Engineer: The target is RecX, a regulatory protein from Pseudoalteromonas, and the site is a largely acidic patch of helices and loops.

Target sequence: MDEALQKKLKNYVLWLLGHQEYSRRELAQKLQQKEATPEFIEALLDWCEEHNFINEQRYIEGFVRRHIAKKHGLKRIQSEAMGKRIDRTLLESVIESFEIDWFELAQDAYLKKYSNSQDDFDHKEKAKRVRYLMYRGFSYEQIDFAMQAQ

Starting nanobody, numbered sequentially along its chain: QVQLVESGGGLVQAGGSLRLSCAASGSTFSLGAMGWYRQAPGKQRELVAAILISGRTYYADSVKGRFTISRGNAKNTVYLQMNSLSVEDTAVYYCAARDRDNAFYRHSEESMAYWGQGTQVTVSS

Predicted starting complex, target first:
């Protein structure tokens, strides 16, 4: 690769990192789409890691925090992490370190969606609400807790 | 704007029992986990027991089987039933509560937004 292309790709990566966190894998894919050689990709990403411009744990911490802010449960977070190819062991370690109150989070998600709804509802409405909280990634136990009286 | 007030401390003989109470007042709707911490003379403050809004409880190993934490029906009062007390349980006991808008660190000391002034428990031999 010539020096002009190398400089352009370095500036591109720095521009990307100015906007959000990226994993090493995500940046490697973007550089491959720009036809960077494997050797240049590894060297540039090593440089980014050395300067703490990328950090896998920091990336995963931000990922988890964004999902919690959206009131997503563990199953949803795990599913989204698989799609991003996030390391399962590191994800589990990060989640454990946060000591998240999943029952409180499920209740907050339920109240955010149904705070102005009637308490007296039939089994069809109950099933609809259970499906909603399942989709958000909560366990049946957490959903049951969330839907009990205020 | 939440205030926590402990009560029920005092002097008790070894083998005896005490029941601590903690009442929260103010904007209590925002409270999450609540718990009891204690600090003996010359020691760091330590978790004794915590209770989540789900009713799930956590206990220090030194008090398991002897102490029971519970939460009142309105969820703004927490109790600590202390049985089989020993001299080692002598400490100032603090009530603490977490703000609900912080789902992280559900019972850790760092996550506790509100603290009471403490109540003395003294166990005599």
């Amino acid at each position: 690769m010539d020096e002009a292309l190398q400089k352009k790709l370095k500036n591109y990566v720095l521009w990307l990192l100015g906007h959000q966190e990226y994993s090493r894998r995500e940046l490697a894919q973007k550089l491959q789409q720009k036809e960077a050689t494997p050797e240049f990709i590894e060297a540039l990403l090593d440089w980014c890691e050395e300067h703490n411009f990328i950090n896998e744990q920091r990336y995963i911490e931000g990922f988890v925090r964004r999902h919690i802010a959206k009131k997503h449960g563990l199953k949803r977070i795990q599913s989204e992490a698989m799609g991003k190819r996030i390391d399962r062991t590191l994800l589990e370690s990060v989640i454990e370190s946060f000591e998240i109150d999943w029952f409180e989070l499920a209740q907050d998600a339920y109240l955010k969606k149904y705070s102005n709804s009637q308490d007296d509802f039939d089994h069809k409405e109950k099933a609809k609400r259970v499906r909603y909280l399942m989709y958000r990634g909560f366990s049946y136990e957490q959903i049951d807790f969330a839907m009990q009286a205020q | 704007q939440v205030q926590l007030v402990e009560s029920g401390g005092g002097l008790v003989q070894a083998g005896g029992s005490l029941r601590l109470s903690c009442a929260a007042s103010g904007s209590t709707f925002s409270l999450g986990a609540m718990g009891w911490y204690r600090q003996a003379p010359g020691k760091q403050r330590e978790l004794v027991a915590a209770i989540l809004i789900s009713g799930r409880t956590y206990y220090a190993d030194s008090v398991k089987g002897r102490f029971t934490i519970s939460r009142g029906n309105a969820k703004n009062t927490v109790y600590l039933q202390m049985n089989s007390l020993s001299v080692e349980d002598t400490a100032v006991y603090y009530c603490a509560a977490r703000d609900r808008d912080n789902a992280f660190y559900r019972h850790s000391e760092e996550s506790m937004a509100y603290w009471g002034q403490g109540t003395q428990v003294t166990v005599s031999s």

Analyst: All structures and outcomes here are predictions, and real binding may differ. Initially, the binder's CDR2 rests against target Phe103 and Phe145, while CDR3 follows the target from Phe98 to Asp101.

Engineer: What does swapping the binder's arginine 106 to glycine do?

Analyst: Computed binding goes up, making this variant the parent. Arginine hydrogen-bonds to target Glu99, which glycine only grazes. The binder shifts, settling its Tyr105 against target Glu104, Leu105 and Asp108, which may explain the gain.

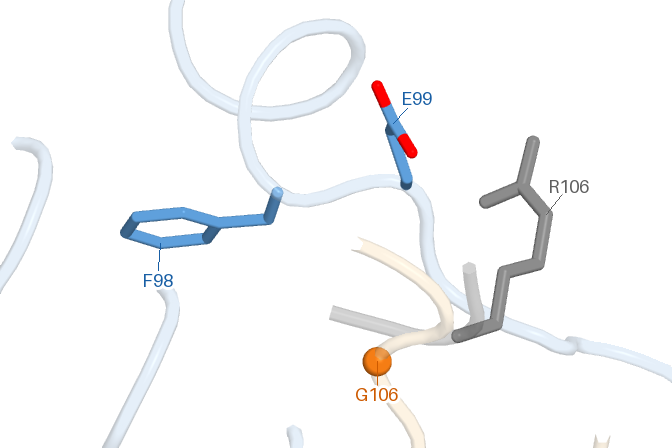
Arginine 106 (gray) to glycine (orange) beside target Phe98 and Glu99 (blue), with the old binder overlaid on the new pose. In every panel, a dashed line is a polar contact in that particular model; a bond that most other predictions lack is treated as absent in the text.

Engineer: Serine 54 to aspartate, with tyrosine 105 to lysine?

Analyst: Computed binding drops sharply. Aspartate keeps serine's packing partners, but lysine leaves tyrosine's site for the backbone of target Ser97 and Phe98, and the pose moves. Either swap could be responsible.

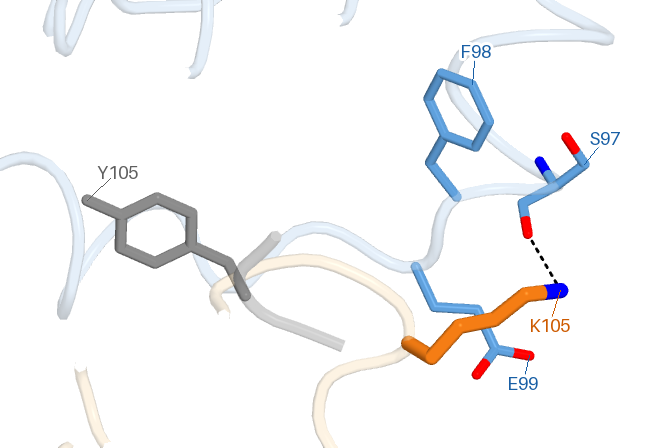
Tyrosine 105 to lysine, overlaid near target Ser97, Phe98 and Glu99.

Engineer: Leucine 52 to histidine, with tyrosine 105 to asparagine?

Analyst: This variant is less likely to bind, by the model. Histidine adds a hydrogen bond to target Asp101, but asparagine loses tyrosine's packing and hydrogen bonds, probably the greater cost.

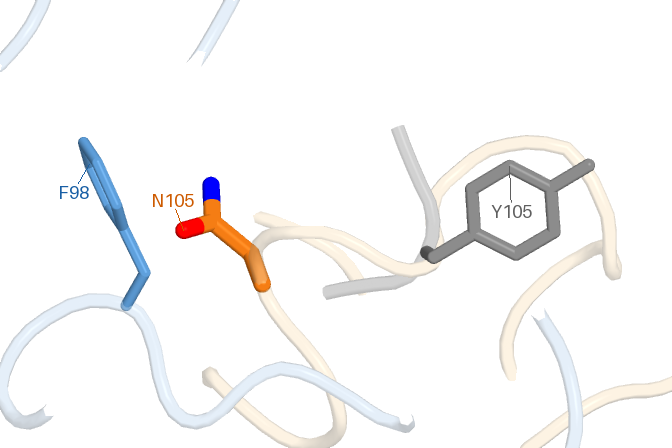
Tyrosine 105 to asparagine, overlaid near target Phe98.

Engineer: How about leucine 52 to lysine and serine 108 to lysine?

Analyst: Computed binding goes down. The lysines bond to the backbone of target Glu99 and Ser97, while binder His107 loses its bonds to the Glu99 backbone. Despite the acidic surroundings, neither lysine forms a salt bridge.

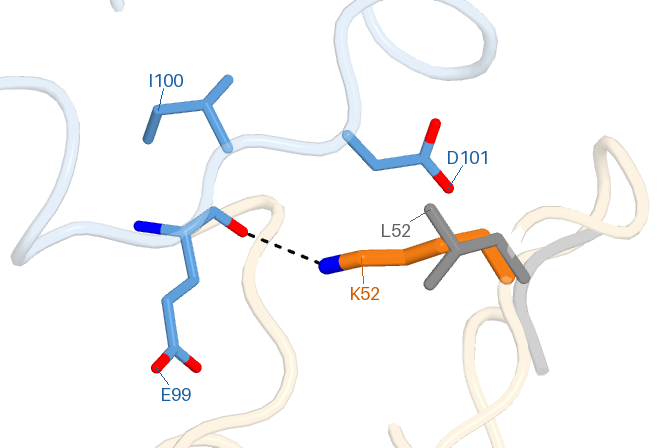
Leucine 52 to lysine beside target Glu99, Ile100 and Asp101.

Engineer: Alanine 103 to threonine, plus serine 108 to methionine?

Analyst: Computed binding is about level, so the parent stays. Neither residue at 103 steadily touches the target. Methionine lies against target Glu99, which serine only brushes, but the shifted binder loses salt bridges to target Glu104, perhaps offsetting that.

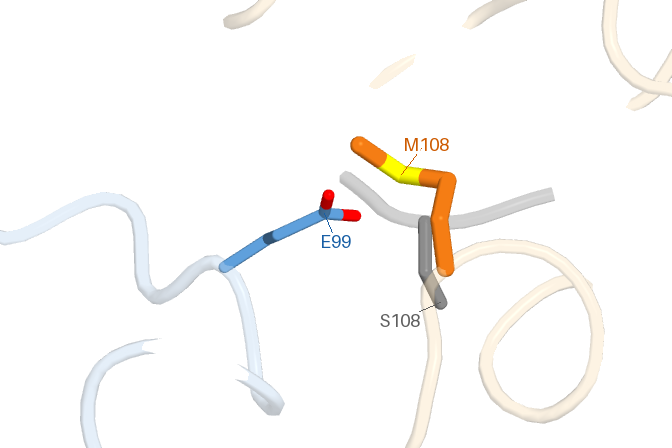
Serine 108 to methionine beside target Glu99.

Engineer: Tyrosine 105 to aspartate, with serine 108 to arginine?

Analyst: By the model, binding is less likely. Arginine reaches the backbone of target Ser97, but aspartate abandons tyrosine's place beside target Glu104 and Asp108, whose negative charges would plausibly repel it.

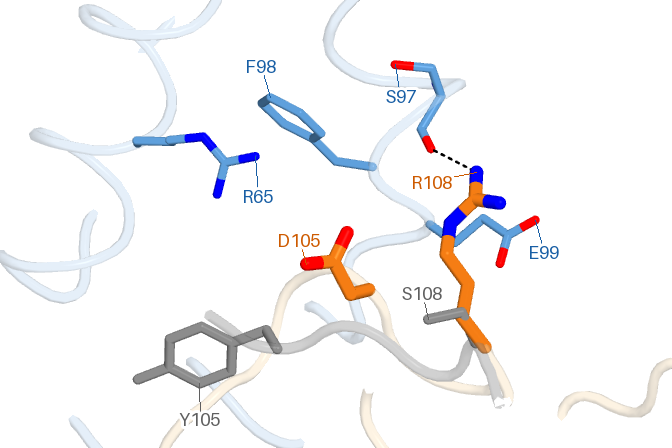
Tyrosine 105 to aspartate and serine 108 to arginine, overlaid near target Arg65, Ser97, Phe98 and Glu99.

Engineer: And histidine 107 to leucine alone?

Analyst: Computed binding falls. Leucine still touches target Glu99 but loses histidine's hydrogen bonds to its backbone, suggesting that packing alone is insufficient here. Binder Asp101 also comes near the like-charged target Asp108.

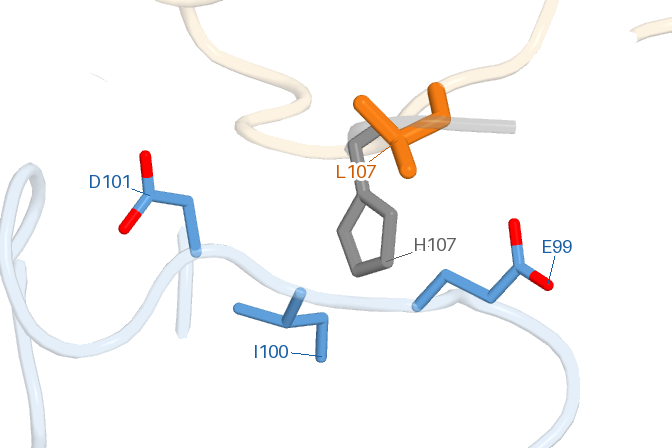
Histidine 107 to leucine beside target Glu99, Ile100 and Asp101.

Engineer: Serine 54 to phenylalanine, with phenylalanine 104 to leucine?

Analyst: The model makes this variant less likely to bind. Binder position 104 trades target Arg65 for Phe98. The new ring at 54 spreads across the target helix, but binder Ile53 loses its packing and Arg98 its salt bridge, possibly displaced by the bulk.

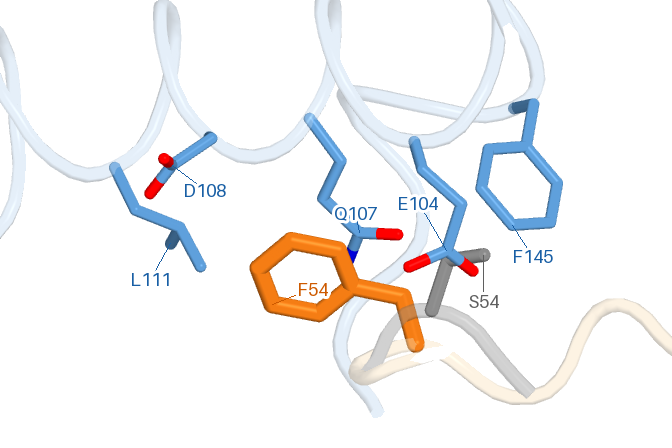
Serine 54 to phenylalanine, overlaid near target Glu104, Gln107, Asp108, Leu111 and Phe145.

Engineer: Leucine 52 to isoleucine, plus arginine 56 to glycine?

Analyst: Computed binding falls steeply. The parent's residues lean on target Asp101 and Phe103, respectively. The variant cannot be placed reliably, so contacts cannot explain the loss.

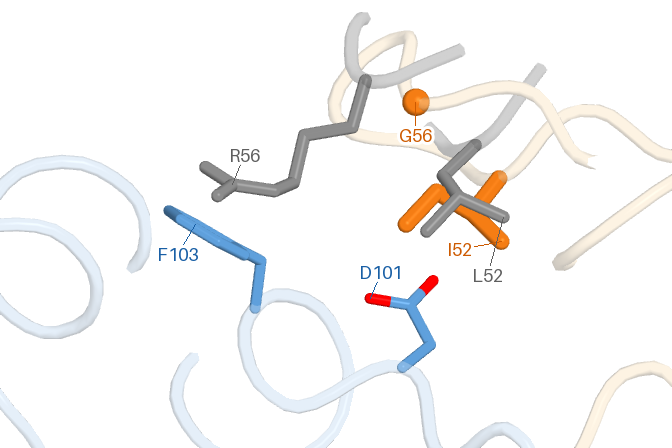
Leucine 52 to isoleucine and arginine 56 to glycine, with target Asp101 and Phe103.

Engineer: What about phenylalanine 104 to glutamine and serine 108 to asparagine?

Analyst: This variant is more likely to bind, by the model, and becomes the parent. Glutamine gives up the ring's contact with target Arg65. Asparagine, longer than serine, bonds to the backbone of target Ser97 and rests against Glu99, while binder Tyr105 gains contact with target Ile68. Neither swap can take sole credit.

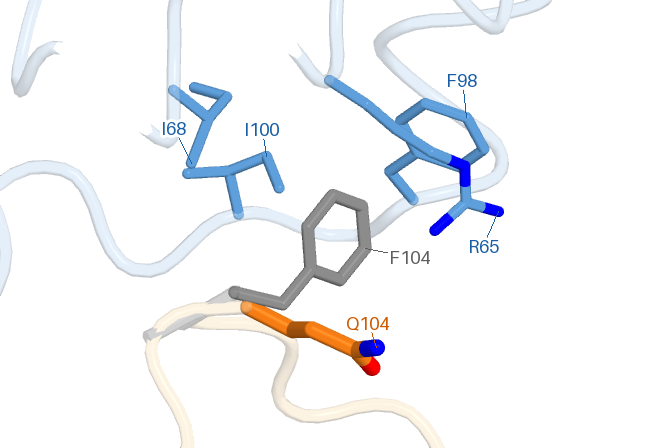
Phenylalanine 104 to glutamine near target Arg65, Ile68, Phe98 and Ile100.

Engineer: Isoleucine 53 to tyrosine, with tyrosine 105 to leucine?

Analyst: Binding is far less likely, by the model, and no dependable pose emerges. Tyrosine may crowd isoleucine's spot against target Glu104 and Phe145, and leucine has no hydroxyl to offer target Asp108.

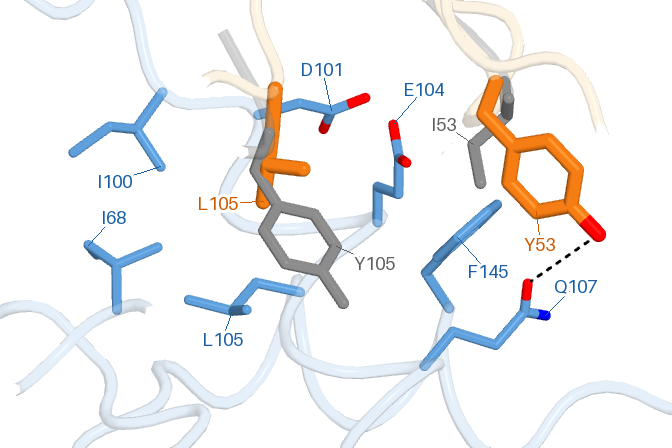
Isoleucine 53 to tyrosine and tyrosine 105 to leucine, with target residues including Ile68, Glu104 and Phe145.

Engineer: Tyrosine 105 to arginine, plus asparagine 108 to tyrosine?

Analyst: Computed binding goes far down, leaving the binder's placement uncertain. Losing the ring against target Ile68 and Leu105 could matter, as could replacing the small amide beside target Ser97.

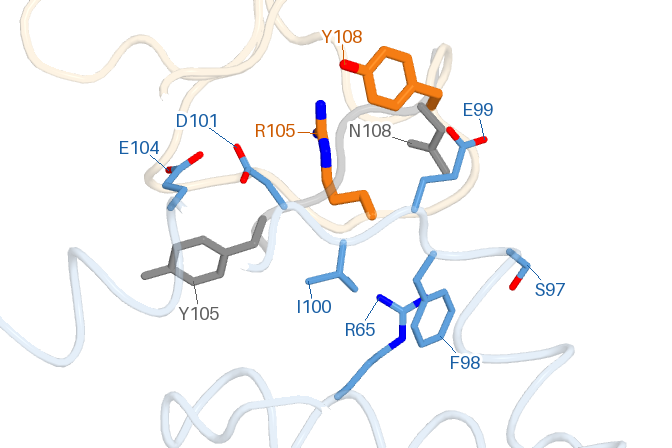
Tyrosine 105 to arginine and asparagine 108 to tyrosine, laid onto the parent's pose near target Ser97 through Asp101.

Engineer: Serine 54 to phenylalanine, with tyrosine 105 to glutamate?

Analyst: The model finds this variant much less likely to bind and gives no trustworthy arrangement. In the parent's pose, glutamate would face acidic target Glu104 and Asp108, and phenylalanine might crowd serine's place by target Phe103.

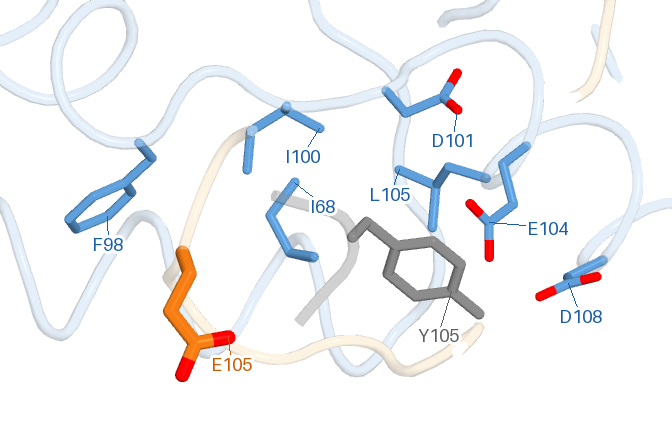
Tyrosine 105 to glutamate, laid onto the parent's pose near target Ile68, Glu104, Leu105 and Asp108.

Engineer: Arginine 56 to histidine, with glycine 106 to arginine?

Analyst: Computed binding rises, and both swaps carry forward. Histidine keeps the contact with target Phe103. Arginine packs against target Phe98, which glycine only skims, and bonds to its backbone, though it nears the positive target Arg65 and binder Asn108 loses its hydrogen bond. Arginine sits differently than at the start, so its value may depend on its neighbours, but histidine could also account for the gain.

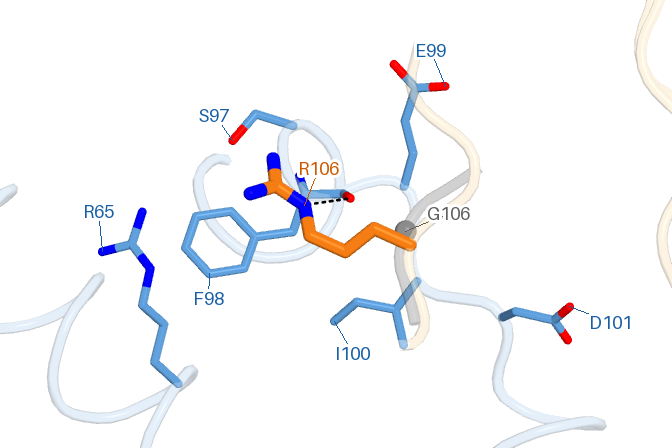
Glycine 106 to arginine near target Arg65, Phe98 and Glu99.

Engineer: Leucine 52 to histidine, plus histidine 107 to tyrosine?

Analyst: Computed binding plunges, with no reliable pose to inspect. The swaps may disturb leucine's packing against target Asp101 and histidine's bonds to the backbone of target Glu99.

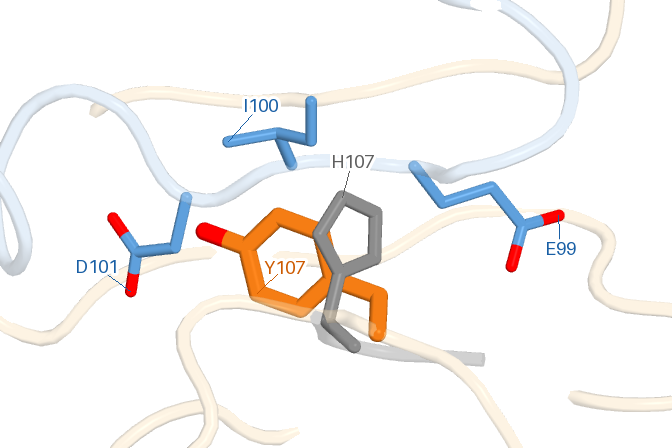
Histidine 107 to tyrosine, with target Glu99, Ile100 and Asp101.

Engineer: Which design ranks highest overall?

Analyst: The current parent: QVQLVESGGGLVQAGGSLRLSCAASGSTFSLGAMGWYRQAPGKQRELVAAILISGHTYYADSVKGRFTISRGNAKNTVYLQMNSLSVEDTAVYYCAARDRDNAQYRHNEESMAYWGQGTQVTVSS

It differs from the start by arginine 56 to histidine, phenylalanine 104 to glutamine and serine 108 to asparagine. By the model, it is far more likely to bind, with moderate confidence in the interface.

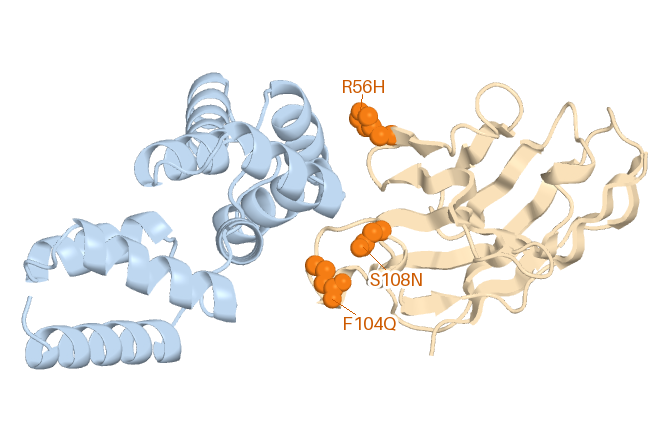
The final complex, with the target pale blue, the binder pale orange and side chains differing from the start as orange spheres.

Engineer: So what does this target want from a binder?

Analyst: The predictions favor tyrosine at binder position 105, packed against target Ile68 and Leu105 and hydrogen-bonded to Asp108. Every variant replacing it fares worse, although each carries a second swap. They also favor polar residues along target Phe98 and Glu99, where binder Arg106 and His107 bond to the backbone and Asn108 packs alongside.

Binder Arg98 and Arg100, never varied, supply positive charge against target Glu104 and Asp108. In CDR2, aliphatic Leu52 and Ile53, small Ser54 and the His56 ring cover target Asp101, Phe103 and Phe145.

The predictions argue against leucine at binder position 107 and, from paired swaps only, against charge at 105, bulk at 54 and replacing Leu52.